# Designing a minibinder for a Chloroflexales Mrr domain protein

The target is a restriction endonuclease type IV Mrr domain-containing protein from Chloroflexales.

Target sequence: MTPASPNLSNLVREAGYKLIRIDQLRANRWLIMAESVEGKVLILAQQRPLIGAADVQDLAEQLRLTRVPIGYLLALGGRFSPEAQRTTAELRQPRIVLCGKIPPVDDAPRSAPSLEAI

Starting binder sequence: SFSMKEVKEFMKMIYKEMKEDPEKFSKEDLKKLKKVIDAADKIKDEKELKKLLRKNFDLFKKIDAGLGEFIKMFLA

Every structure and binding outcome here is a computed prediction, not a measurement.

## Ser1→Ala and Ile14→Leu

Weaker or stronger than the starting reference: the binder with Ser1→Ala and Ile14→Leu?

Prediction: Weaker. In the reference, the binder's N-terminal Ser1 only grazes target Arg79, and Ile14 in helix 1 only grazes target Arg48. The mutant cannot be placed reliably on the target. Such faint contacts do not explain the loss, and the starting design remains the reference.

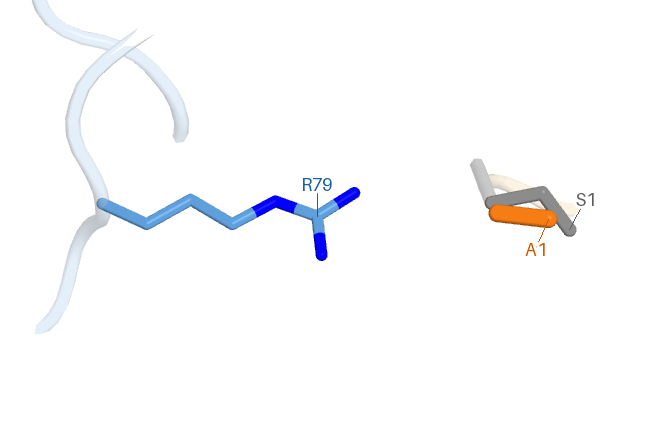
Binder Ser1→Ala with target Arg79, showing the old side chain in gray, the new one in orange and the target in blue. Only one of the repeated predictions is pictured each time, with dashes for its possible hydrogen bonds; only those that persist from model to model count as bonds in the text.

## Lys19→Leu and Phe70→Met

Claim: the mutant with Lys19→Leu and Phe70→Met binds about as well as the reference. True or false?

Prediction: False; it binds far better. In binder helix 4, Phe70 rests against target Leu50, whereas Met70 reaches both Leu50 and Pro49. Flexible methionine may follow this nonpolar surface better than a rigid ring. Binder position 19, in helix 1, has no lasting target contact in either form, though an indirect contribution is possible. Both changes enter the reference.

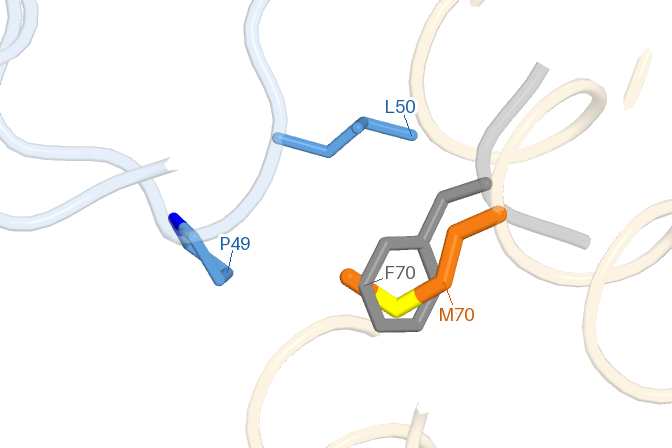
Binder Phe70→Met with target Pro49 and Leu50.

## Glu17→Tyr and Met70→Leu

Choose one label for Glu17→Tyr with Met70→Leu: beneficial, detrimental or neutral?

Prediction: Strongly detrimental. Glu17, in binder helix 1, forms salt bridges with target Arg26 and Arg48 and a hydrogen bond to Asn28. Tyrosine lacks the charge for those bridges, and branched leucine may fit target Pro49 and Leu50 less well than methionine. With no dependable model of the bound mutant, either change could be responsible.

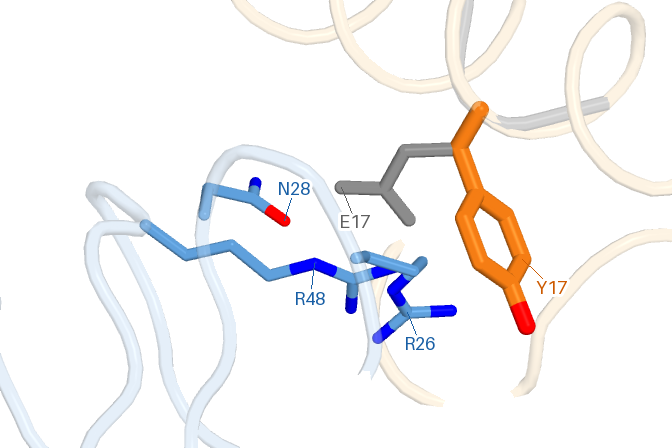
Binder Glu17→Tyr, overlaid on the reference pose, with target Arg26, Asn28 and Arg48.

## Glu20→Gln and Asp64→Glu

Is the binder weaker or stronger with Glu20→Gln and Asp64→Glu?

Prediction: Much weaker. Glu20 in binder helix 1 brushes target Arg26 and Ala27, while Gln20 brushes only Arg26. At binder loop position 64, both acids form a salt bridge with target Arg48. Removing a charge near an arginine or lengthening the bridging side chain might be costly, but the contacts do not account for so large a drop.

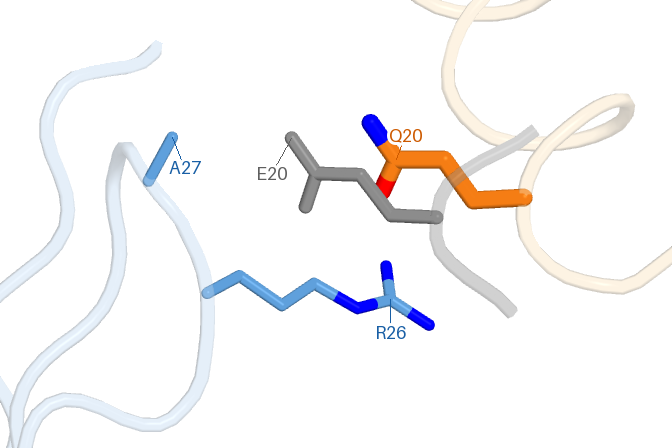
Binder Glu20→Gln with target Arg26 and Ala27.

## Glu17→Asp, Phe25→Tyr and Met70→Leu

Claim: Glu17→Asp, Phe25→Tyr and Met70→Leu together leave binding about the same. True or false?

Prediction: False; the mutant binds far worse. Its position on the target is uncertain. Aspartate keeps the charge of binder Glu17 but is one carbon shorter, perhaps too short to span target Arg26 and Arg48. Binder loop residue Phe25 has no stable target contact to lose, but replacing Met70 may disturb the fit at target Pro49 and Leu50.

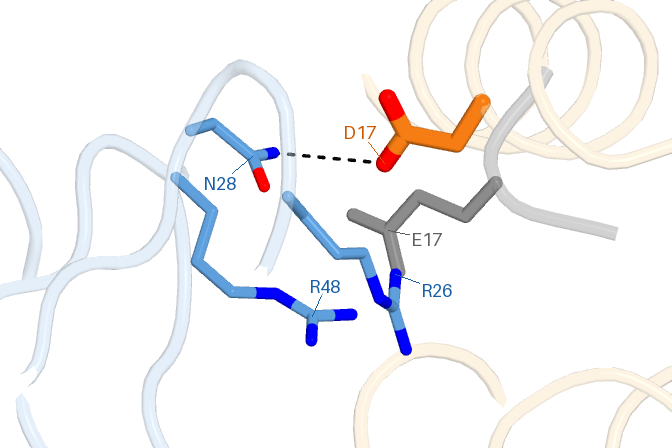
Binder Glu17→Asp with target Arg26, Asn28 and Arg48.

## Phe2→Gln and Met73→Ile

Which label fits Phe2→Gln with Met73→Ile: beneficial, detrimental or neutral?

Prediction: Strongly detrimental. Phe2, in the binder's opening loop, lies against target Leu50 and Arg79, and Met73 in helix 4 covers target Pro82. Glutamine trades a broad ring for a polar amide, while isoleucine has less reach than methionine. Either could loosen the packing, though no trustworthy bound structure emerges to show it.

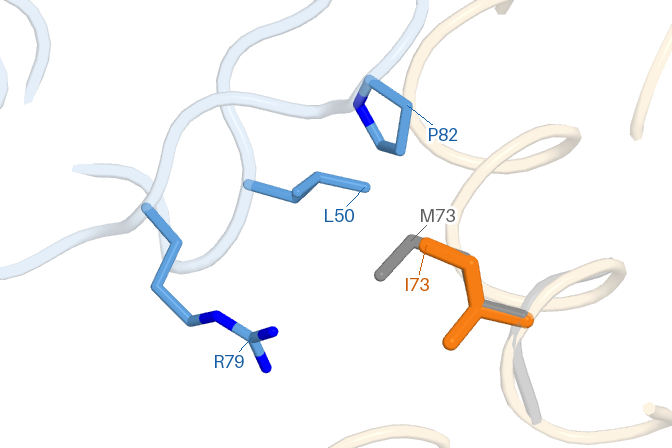
Binder Met73→Ile, overlaid on the reference pose, with target Leu50, Arg79 and Pro82.

## Glu17→Asp and Met73→Phe

Weaker or stronger: the binder with Glu17→Asp and Met73→Phe?

Prediction: Much weaker. The shorter acid may fall short of target Arg26 and Arg48, and a bulky ring may not settle against target Pro82 as binder Met73 does. The mutant has no well-defined placement, and the two effects cannot be separated.

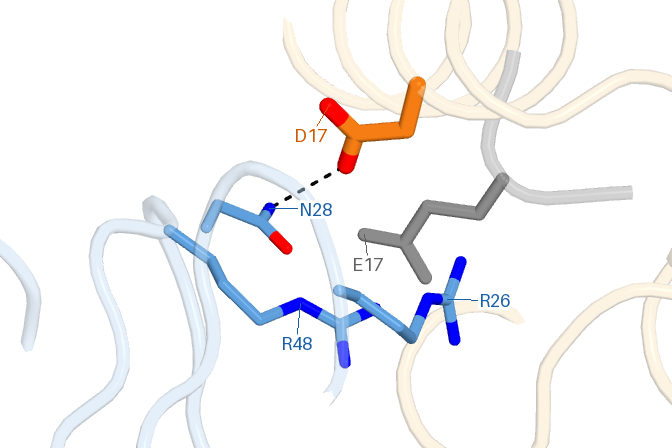
Binder Glu17→Asp with target Arg26, Asn28 and Arg48.

## Glu17→Met and Asp64→Gln

Claim: the mutant with Glu17→Met and Asp64→Gln binds about as well as the reference. True or false?

Prediction: False; it binds far worse. Both binder acids pair with target Arg48, and Glu17 also pairs with target Arg26. The new contacts cannot be modelled reliably, but neutral side chains cannot form salt bridges, so lost charge pairing is a likely cause.

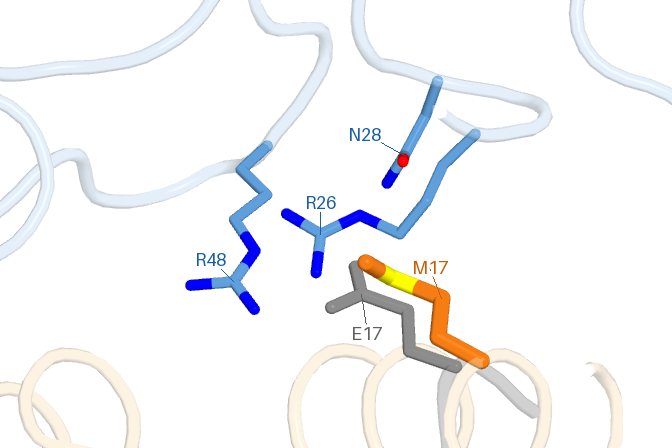
Binder Glu17→Met, overlaid on the reference pose, with target Arg26, Asn28 and Arg48.

## Ser1→Asp, Phe10→Ile and Glu17→Asp

Are Ser1→Asp, Phe10→Ile and Glu17→Asp together beneficial, detrimental or neutral?

Prediction: Strongly detrimental. Phe10 in binder helix 1 presses against target Arg48 and Pro49, which the smaller isoleucine may cover poorly. The acid at binder position 17 is again shortened. An aspartate replacing binder Ser1 could in principle attract nearby target Arg79, but the mutant finds no convincing bound arrangement.

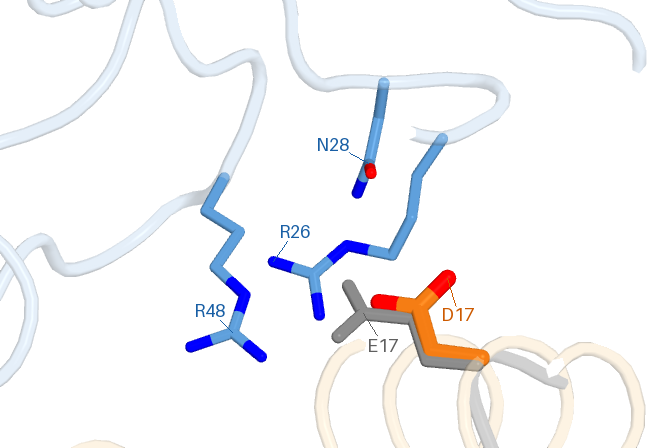
Binder Glu17→Asp, overlaid on the reference pose, with target Arg26, Asn28 and Arg48.

## Glu20→Asp and Glu69→Lys

Is the binder weaker or stronger with Glu20→Asp and Glu69→Lys?

Prediction: Much weaker. Glu69 in binder helix 4 hydrogen-bonds to target Ser81 and the Ala53 backbone while resting against Glu83. Lysine might attract that acid, but its side chain cannot accept hydrogen bonds, which may matter more. Shortening binder Glu20 near target Arg26 could also contribute, and the mutant's own contacts are unresolved.

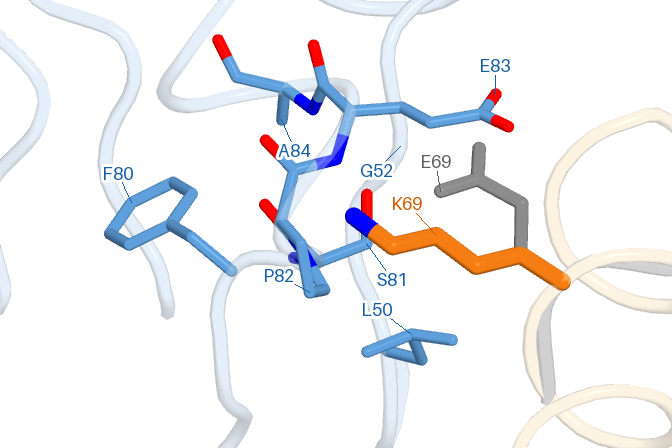
Binder Glu69→Lys, overlaid on the reference pose, with target residues including Gly52, Ser81 and Glu83.

## Met13→Gln, Lys31→Ala and Ala65→Gly

Claim: Met13→Gln, Lys31→Ala and Ala65→Gly together leave binding about the same. True or false?

Prediction: False; the mutant binds better. In binder helix 1, Met13 leans on target Arg48 and Pro49, whereas Gln13 hydrogen-bonds to the backbone of target Gln47. Binder position 31 in helix 2 has no lasting target contact either way, and Gly65 in helix 4 gives up a light touch on target Ala54. The new hydrogen bond is a plausible source of the gain, though it is not tested alone. All three changes join the reference.

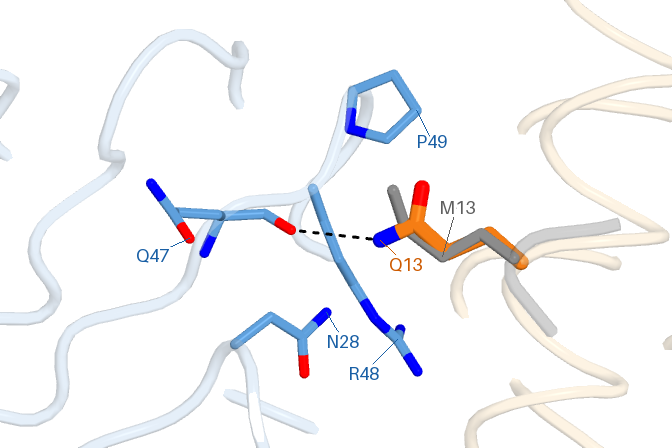
Binder Met13→Gln with target Asn28, Gln47, Arg48 and Pro49.

## Phe2→Val, Glu17→Asp and Phe25→Tyr

Choose one label for Phe2→Val, Glu17→Asp and Phe25→Tyr: beneficial, detrimental or neutral?

Prediction: Strongly detrimental. Binder Asp17 keeps the hydrogen bond to target Asn28 but loses the bridges to Arg26 and Arg48, supporting the idea that length matters. Binder Val2 loses target Leu50 and only skims Arg79, while either ring at binder position 25 just grazes target Arg26.

Elsewhere, binder Gln13 and Met70 lose their respective contacts with target Gln47 and Pro49. A new salt bridge from binder Glu6 to target Arg79 and new packing of binder Phe10 against target Leu50 evidently do not compensate.

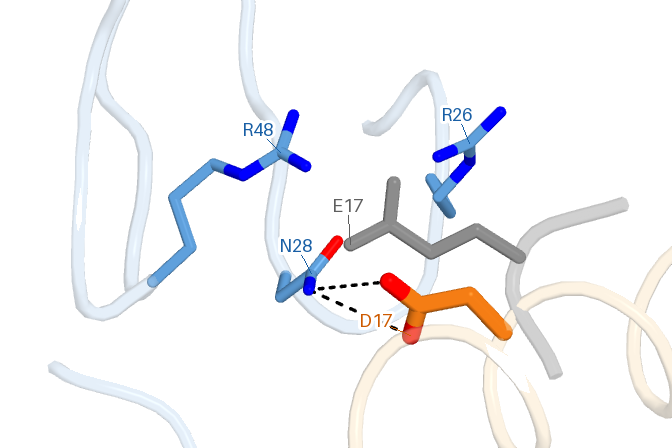
Binder Glu17→Asp with target Arg26, Asn28 and Arg48.

## Gln13→Lys and Met70→Gln

Weaker or stronger: the binder with Gln13→Lys and Met70→Gln?

Prediction: Much weaker. Lysine replaces the amide bonded to the target's Gln47 backbone and may be repelled by target Arg48. Glutamine puts a polar group where binder Met70 meets the target's nonpolar Pro49 and Leu50. Both explanations are tentative because the mutant cannot be placed with confidence.

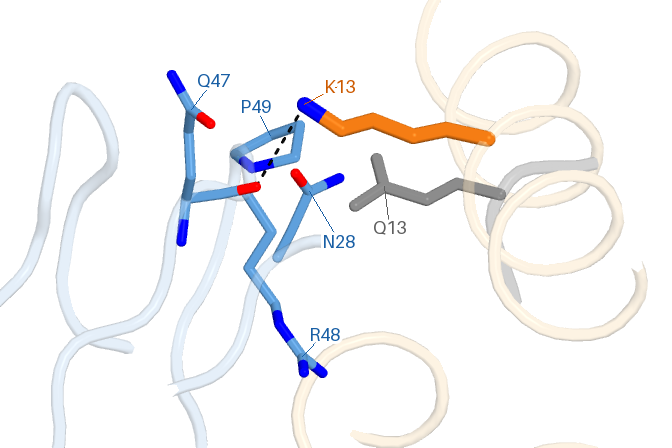
Binder Gln13→Lys with target Asn28, Gln47, Arg48 and Pro49.

## Glu20→Gly and Glu69→Leu

Claim: the mutant with Glu20→Gly and Glu69→Leu binds about as well as the reference. True or false?

Prediction: False; it binds far worse. In the current reference, binder Glu20 hydrogen-bonds to the backbone of target Ala27. Glycine removes that side chain and may loosen helix 1. Leucine cannot reproduce the hydrogen bonds from binder Glu69 to target Ala53 and Ser81. No reliable complex emerges, and either loss could matter.

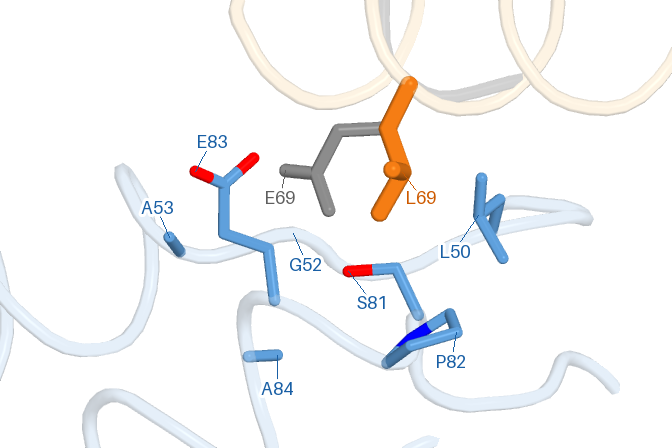
Binder Glu69→Leu, overlaid on the reference pose, with target residues including Ala53, Ser81 and Glu83.

## Ile14→Val and Gly66→Ser

Which label fits Ile14→Val with Gly66→Ser: beneficial, detrimental or neutral?

Prediction: Beneficial. Gly66 in binder helix 4 only brushes target Leu50. Serine adds a small hydroxyl group and forms hydrogen bonds to target Asp55 and the Gly52 backbone. Binder Val14 grazes target Arg48 just as isoleucine does, so the serine's bonds are a plausible explanation, although neither change is tested alone. Both are carried into the reference.

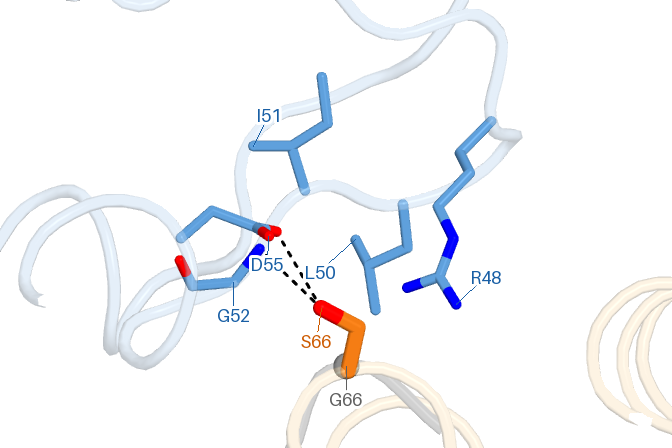
Binder Gly66→Ser with target residues including Leu50, Gly52 and Asp55.

## Phe25→Gln and Glu69→Asn

Is the binder weaker or stronger with Phe25→Gln and Glu69→Asn?

Prediction: Much weaker. Binder Asn69 hydrogen-bonds to target Glu83 but gives up glutamate's bonds to Ala53 and Ser81 and its packing against Gly52, perhaps because it is shorter and uncharged. Binder Gln25 loses a faint contact with target Arg26.

The effects also spread. Binder Ser66 trades its bond to target Asp55 for one to the Leu50 backbone, binder Phe2 leaves that leucine, and binder Lys24 no longer sits near target Arg26.

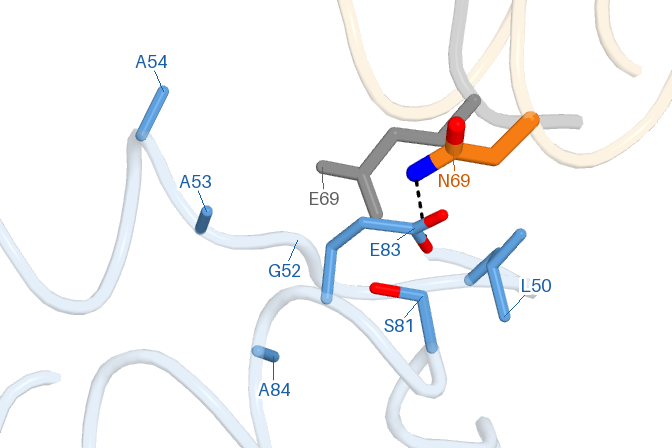
Binder Glu69→Asn with target residues including Gly52, Ala53, Ser81 and Glu83.

## Lys24→Glu, Ser66→Ala and Ile71→Val

Claim: Lys24→Glu, Ser66→Ala and Ile71→Val together leave binding about the same. True or false?

Prediction: True; mutant and reference bind about equally. Binder Ala66 loses the hydrogen bonds to target Gly52 and Asp55 and only skims Arg48, Leu50 and Gly52. Replacing binder loop residue Lys24 removes a positive charge beside target Arg26, though Glu24 gains no stable contact. Binder position 71 in helix 4 has no lasting target contact either way. Reduced repulsion may offset the lost bonds, or those bonds may matter little. The reference is unchanged.

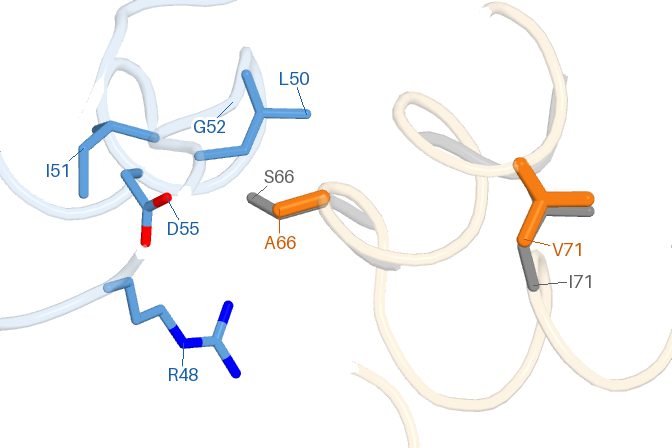
Binder Ser66→Ala and Ile71→Val with target residues including Arg48, Leu50, Gly52 and Asp55.

## What does this target want from a binder?

The best design carries Met13→Gln, Ile14→Val, Lys19→Leu, Lys31→Ala, Ala65→Gly, Gly66→Ser and Phe70→Met. It is predicted to bind far better than the starting binder, with a confidently modelled interface.

Final binder sequence: SFSMKEVKEFMKQVYKEMLEDPEKFSKEDLAKLKKVIDAADKIKDEKELKKLLRKNFDLFKKIDGSLGEMIKMFLA

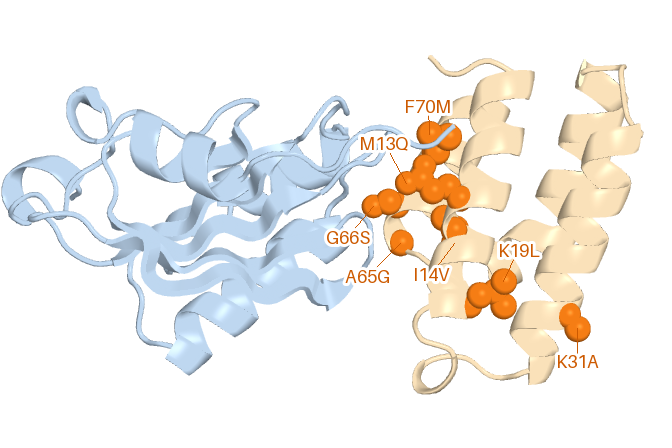
The final complex, with the target in pale blue, the binder in pale orange and side chains that differ from the start as orange spheres.

The predictions favor acids facing the target's arginines. In the final model, binder Glu17 and Asp64 pair with target Arg48, and binder Glu6 pairs with target Arg79. Glu17 also meets target Arg26 and Asn28.

They also favor hydrogen bonds to the target's backbone, with binder Gln13, Glu20 and Glu69 reaching target Gln47, Ala27 and Ala53 respectively. Glu69 bonds to target Ser81 as well. A small side chain suits binder position 66, where serine bonds to target Gly52 and Asp55, although a mutant containing alanine does about as well.

Nonpolar packing comes from binder Phe2 against target Leu50 and Arg79, Phe10 against target Arg48 and Pro49, and the flexible Met70 and Met73 against target Pro49, Leu50 and Pro82.

The predictions argue against shortening or neutralizing binder Glu17, Glu20 or Glu69, altering Asp64, placing lysine at position 13 or 69, or replacing those phenylalanines and methionines. Every mutant combines changes, so the case against any single one remains an inference.